Q: The target is a DUF559 domain-containing protein from Bacteroidota: MKRRPQIHDLKHLEPFRKQLRKNLTPAEAYLWTYLQTGKLNGLKFRRQHSIKNYIVDFYCAKHKLVIELDGNRHNEPVQKEKDNNRDSDVAALGISILRYENEYVFEKSPHILNVIKKHCGID

The starting minibinder is: QEMTEEEIIEEMKEALKILKEKLEKKKKRYEKEGKKEEFKKMAKRNLKDMRYAFRAFKEYMETNPEIKQAFKEIEELINQ

A: All structures and binding outcomes here are computed predictions, not measurements.

Q: The first round makes binder mutations M3Q, E14Q, M50L and F54Q. Loop residue M3 grazes target L10 and L13, and E14 on helix 1 forms a salt bridge with target R21. On helix 2, M50 and F54 meet target F16, with F54 also reaching L13. If built, would this variant beat the starting design, our reference?

A: Probably not; it is predicted to fall short, with no reliable placement on the target. Losing an aromatic ring and a charge pair may hurt, but the four effects cannot be separated.

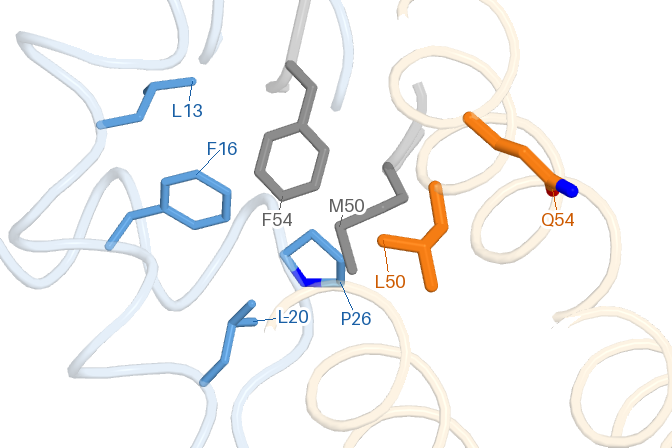
M50L and F54Q near target L13, F16, L20 and P26, with old side chains gray, new ones orange and target residues blue. The close-ups each come from a single predicted structure, whose polar contacts are dashed; some don't hold up in repeat predictions, and the text doesn't count them.

Q: On helix 1, A15 rests against target R17. I'm deciding whether to order A15S. Does it bind better or worse than the reference?

A: Far better in the prediction, and it becomes the reference. Serine only brushes target F16, R17 and L20. It adds a hydroxyl with little bulk, but these contacts don't explain so large a gain.

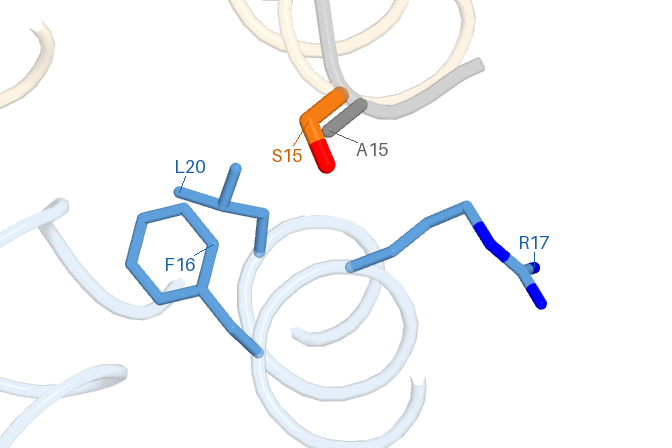
A15S beside target F16, R17 and L20.

Q: Next come M12I, L19S, R45L and M50A. M12 has no stable contact, L19 grazes target P26, R45 grazes target G71 and N102, and M50 lies against target F16 and L20. Is the set affinity-enhancing, affinity-reducing or affinity-neutral?

A: Strongly affinity-reducing, as modelled, and no convincing complex forms. Alanine may leave a hydrophobic gap at position 50, though the other mutations could contribute.

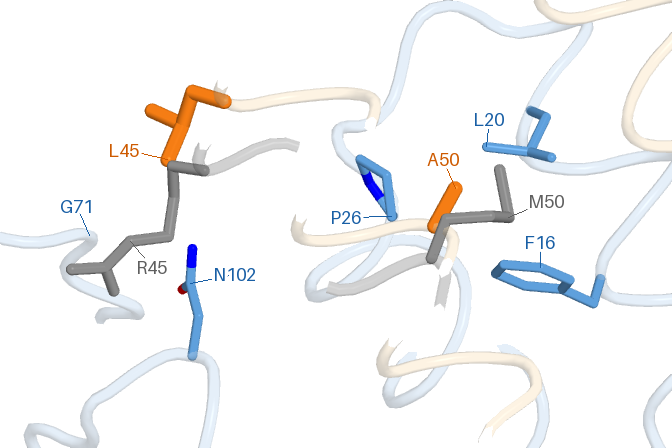
R45L and M50A with target F16, L20, G71 and N102.

Q: Does M50I alone, changing that contact with target F16 and L20, weaken the interaction?

A: Yes, the predicted interaction weakens. Isoleucine keeps target F16 but trades L20 for P26. In this background, its branched shape may fit less well than flexible methionine.

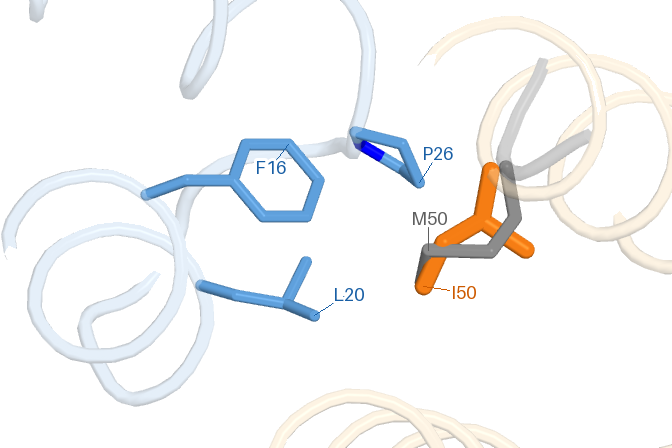
M50I among target F16, L20 and P26.

Q: Consider E2D, I18R, A53K and R55Y. E2 pairs with target R4, I18 lies against target R17, L20 and R21, A53 meets target F16 and F106, and R55 hydrogen-bonds to the latter's backbone. Better binder, worse binder or equivalent?

A: A far worse binder by prediction, with no dependable docking. Long, positive side chains at 18 and 53 plausibly disrupt hydrophobic packing, but neither is tested alone.

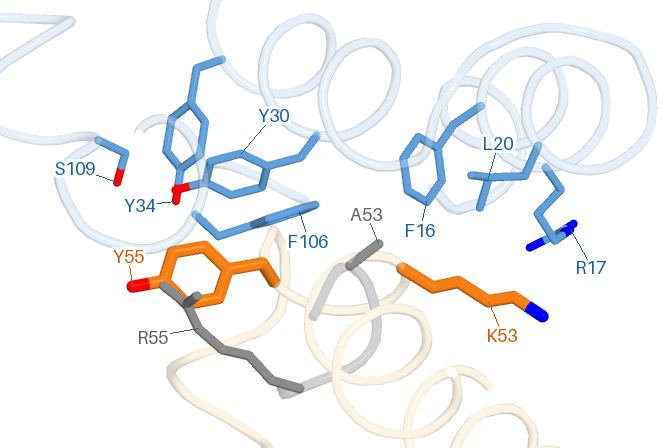
A53K and R55Y near target F16, Y30 and F106.

Q: F57 on helix 2 covers target P5, D9, L10 and L13. Assuming F57N were built, would it beat the reference?

A: Probably not; weaker binding is expected. Asparagine just skims target L13, while binder I8 loses target L10 and binder A53 loses target F106. A small amide probably cannot replace the ring's broad nonpolar surface.

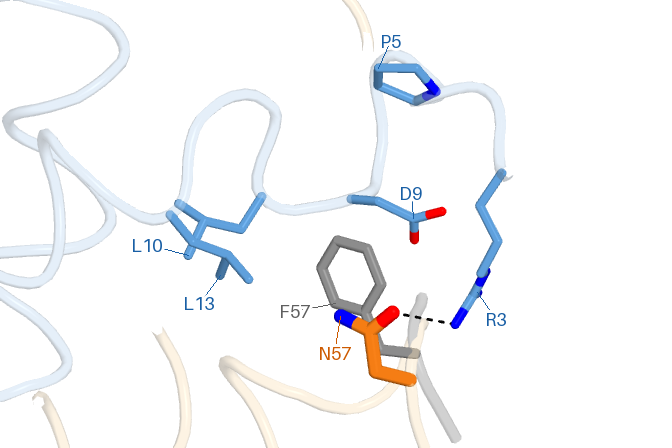
F57N with target P5, D9, L10 and L13.

Q: E38 on helix 2 makes no lasting target contact. If I order E38L, should I expect better or worse binding?

A: Worse; computed binding drops. Leucine makes no lasting contact either. Binder E2 loses its salt bridge to target R4, and binder F57 loses target D9, but the link to this mutation is unclear.

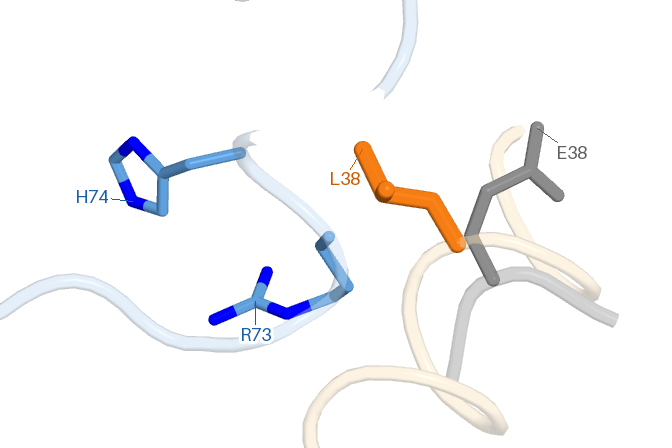
E38L with target R73 and H74.

Q: K22 on helix 1 hydrogen-bonds to the target backbone at L20 and L24. How would you categorise the effect of K22I on affinity?

A: Affinity-reducing, by prediction. Isoleucine leans on target N23, but its side chain cannot hydrogen-bond. Binder R55 gains packing against target F106, while binder I8 and F54 lose target L13 and binder A56 loses target D9. The losses may outweigh the gains.

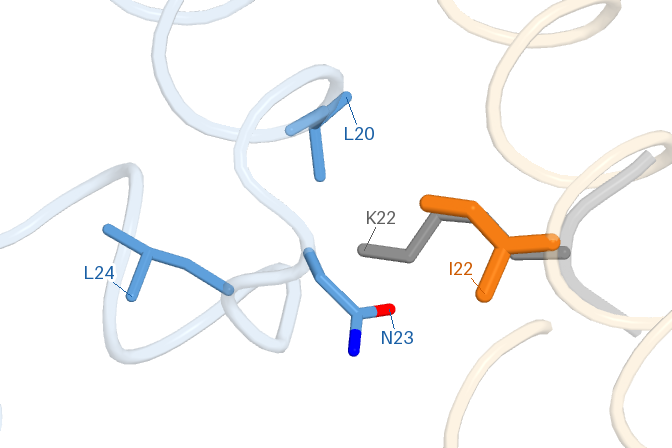
K22I beside target L20, N23 and L24.

Q: Now take E38G, D49A, A56E and F57P, all on helix 2. E38 lacks a partner, D49 hydrogen-bonds to target N102 and touches F106, A56 meets target D9, and F57 covers the patch around it. Do they weaken the interaction?

A: Yes, severely in the model, which finds no trustworthy bound arrangement. Glycine and proline can destabilise a helix, alanine removes a hydrogen bond, and glutamate may repel target D9. Any could contribute.

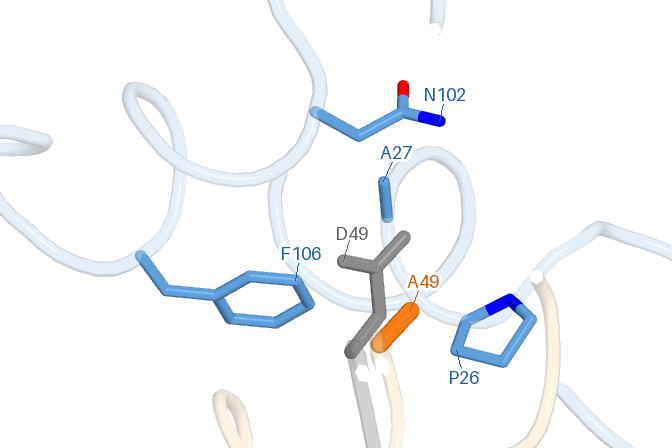
D49A near target P26, A27, N102 and F106.

Q: K48 on helix 2 forms a salt bridge with target E103. Evaluate K48N: better, worse or equivalent?

A: A worse binder, as predicted. Asparagine holds no steady contact, probably because it lacks lysine's reach and charge.

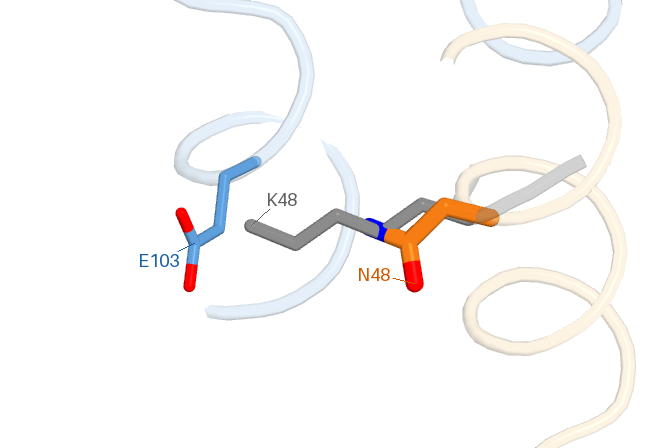
K48N opposite target E103.

Q: Suppose K22D, N46V, K48R and D49N were combined. N46 rests on target P26, K22 bonds to the target backbone, and K48 and D49 engage target E103 and N102, respectively. Would that beat the reference?

A: Probably not; it is expected to fall far short, and its position on the target is uncertain. Altering several polar contacts together may be too disruptive. The reference still carries only A15S.

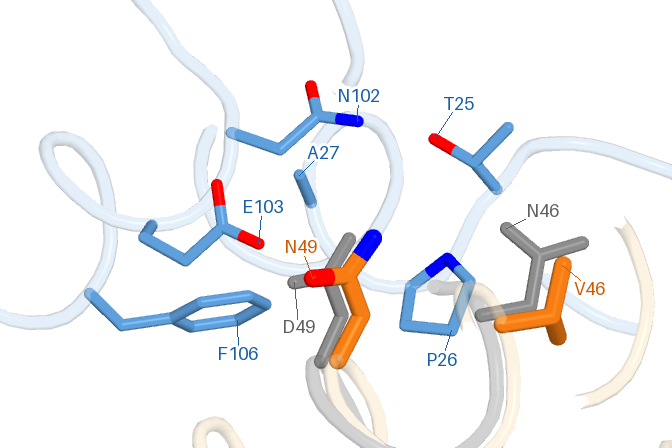
D49N and N46V with target P26, N102, E103 and F106.

Q: I'm considering ordering K22Q, E38D, N46E and M50I together. K22 bonds to the target backbone, E38 has no steady partner, N46 meets target P26, and M50 meets target F16 and L20. Better or worse?

A: Better; predicted binding improves, and all four enter the reference. Q22 lightly touches target L20, R21 and N23, D38 stays unengaged, E46 meets target T25 and P26, and I50 meets target F16 and P26. Binder E2 loses target R4, and binder F57 loses target L10. Since M50I alone ranks worse, its companions apparently offset or alter its effect, but none can be singled out.

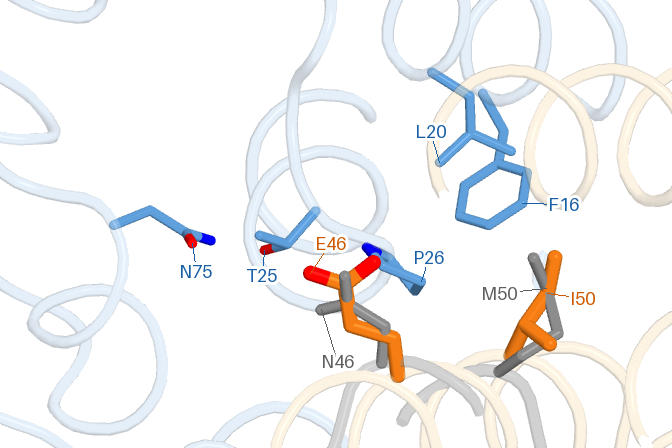
M50I and N46E near target F16, L20, T25 and P26.

Q: Binder loop residue E2 now has no stable contact. Is E2R affinity-enhancing, affinity-reducing or affinity-neutral?

A: Affinity-neutral in the model, so it isn't kept. Arginine finds no partner either, which may explain why reversing the charge matters little.

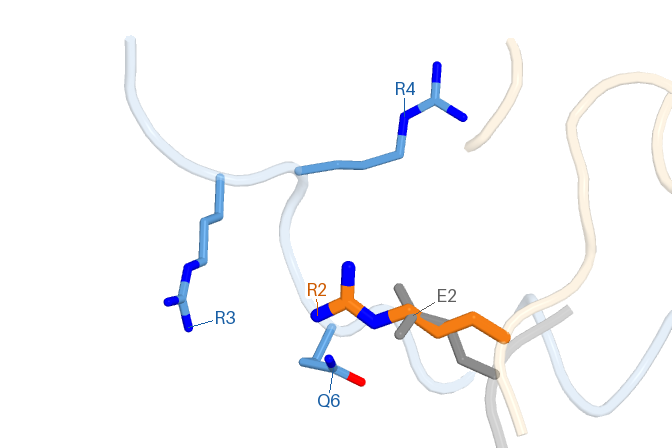
E2R with target R3, R4 and Q6.

Q: Does E2L, at the same unengaged position, weaken the interaction?

A: No, the computed interaction is essentially unaffected, and E2 stays. Leucine also makes no lasting contact, suggesting a tolerant position.

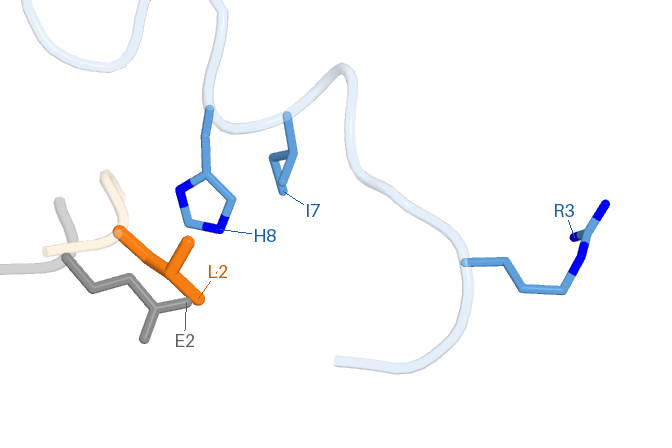
E2L with target R3, I7 and H8.

Q: In the current reference, binder S15 sits against target F16. Evaluate S15K: better, worse or equivalent?

A: A far worse predicted binder, without a credible docked structure. Alanine and serine both fit here, so lysine is probably too long for the space.

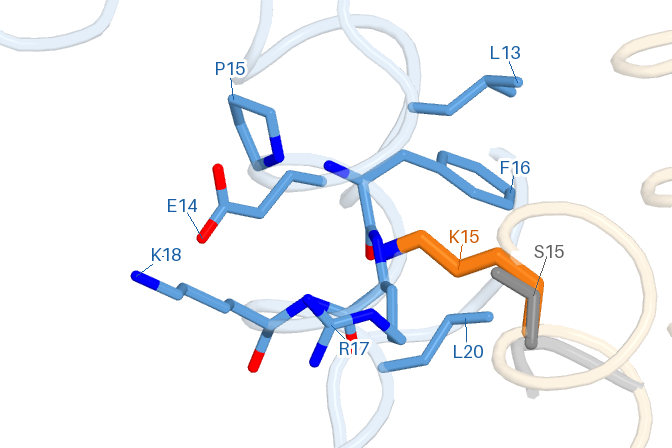
S15K laid onto the reference's pose, near target L13, F16, R17 and L20.

Q: R55 on helix 2 hydrogen-bonds to the target backbone at H8 and F106. Would R55Q, if built, beat the reference?

A: Probably not; they are predicted to be even, so R55 stays. Glutamine merely brushes target F106, suggesting those bonds add little overall.

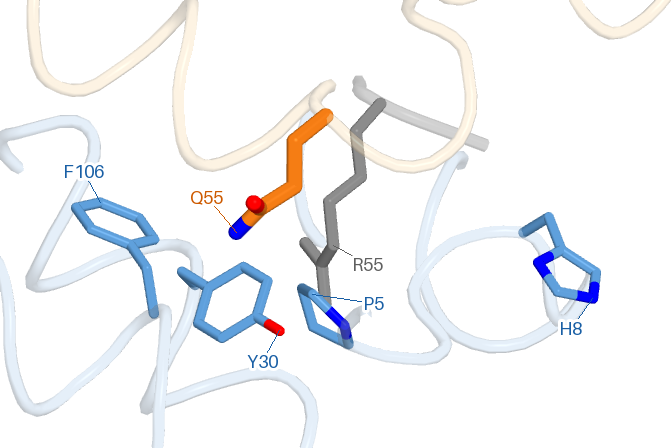
R55Q near target H8, Y30 and F106.

Q: Y52 on helix 2 lies against target F106 and E107. Before I order Y52L, does it bind better or worse?

A: Better; modelled binding improves, and Y52L joins the reference. Leucine contacts target E103 and F106. Binder M12 gains target L13, binder A56 gains target Y30, and binder Q22 bonds to the backbone of target L20. Binder E11, E46 and F54 each lose a packing contact. The smaller side chain may let the helices settle more favorably.

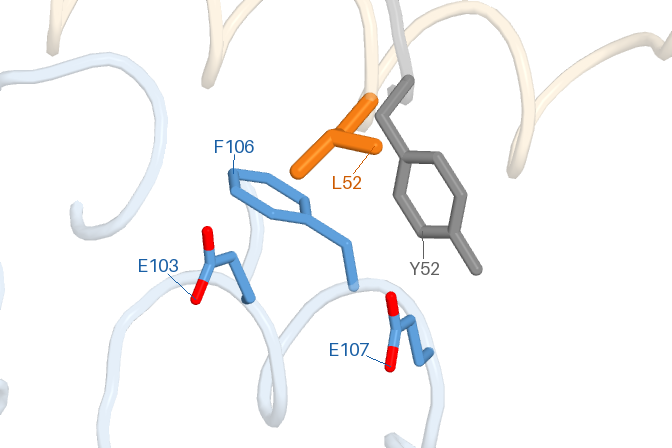
Y52L beside target E103, F106 and E107.

Q: Next door, binder A53 nestles against target F16 and F106. Categorise A53L: enhancing, reducing or neutral?

A: Sharply affinity-reducing, by prediction. Leucine keeps both contacts and adds target Y30, but the binder shifts. Its E46 and F57 gain contacts, while its I8 and M12 lose target L13 and its E21 loses a salt bridge to target R21. The extra bulk probably levers helix 1 out of place.

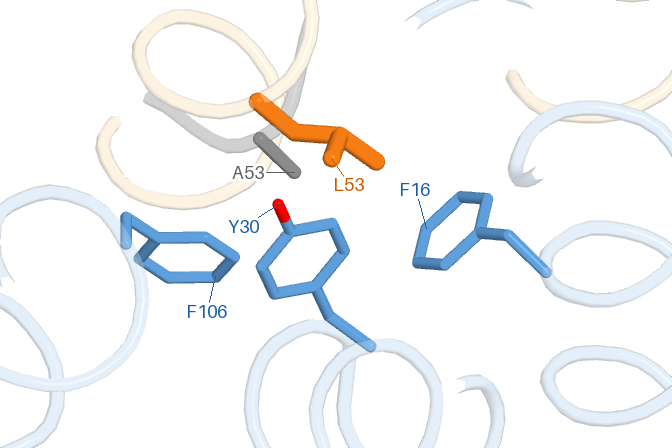
A53L among target F16, Y30 and F106.

Q: E46 on helix 2 rests on target P26. Does E46L weaken the interaction?

A: No, predicted binding is about the same, so E46 stays. Leucine meets target T25 instead, and binder E21 loses its salt bridge to target R21. A negative charge at 46 seems unnecessary.

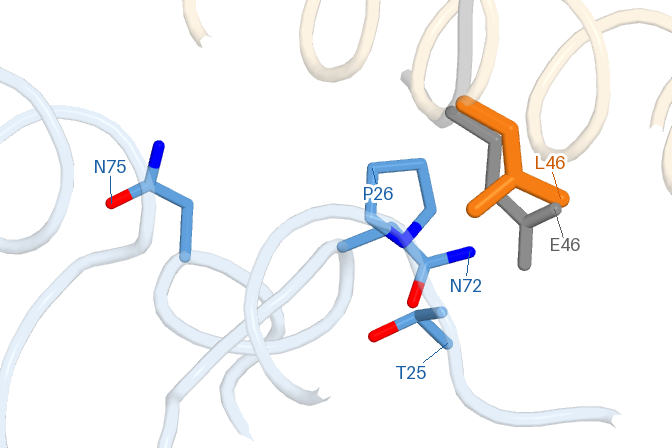
E46L near target T25, P26, N72 and N75.

Q: Which design comes out best overall?

A: The one carrying A15S, K22Q, E38D, N46E, M50I and Y52L. It is predicted to bind far better than the start, with a confidently modelled interface.

Its sequence is: QEMTEEEIIEEMKESLKILKEQLEKKKKRYEKEGKKEDFKKMAKRELKDIRLAFRAFKEYMETNPEIKQAFKEIEELINQ

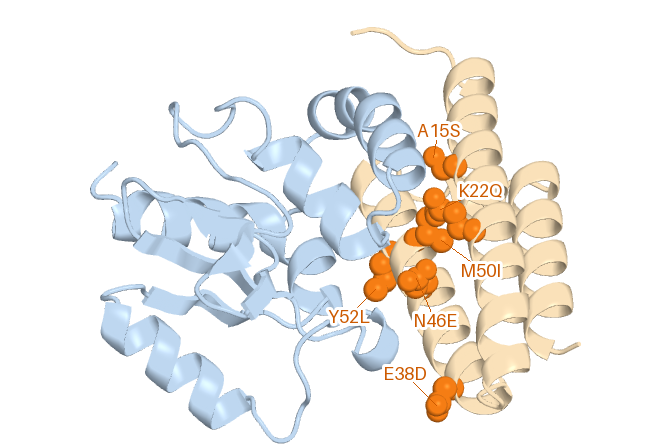
The final complex, with the target pale blue, the binder pale orange and side chains that differ from the start as orange spheres.

Q: What does this target want from a binder?

A: The predictions favor two helices covering the hydrophobic surface around target L10, L13, F16, L20 and F106. Binder I8, M12, I18 and I50 supply nonpolar packing, leucine beats tyrosine at 52, and phenylalanine beats asparagine at 57. Small residues are favored facing target F16: serine at binder position 15 and alanine at 53.

Around that core, the favored design pairs binder E11 with target R17, binder E14 and E21 with target R21, and binder K48 with target E103. Binder D49 hydrogen-bonds to target N102, and binder Q22 to target L20 and N23. Of these polar positions, only 22 and 48 are probed by single mutations.

Binder positions 2, 46 and 55 tolerate the single substitutions tried. The predictions disfavor isoleucine at 22, leucine at 38, asparagine at 48 or 57, M50I on its own and, most strongly, bulk at 15 or 53.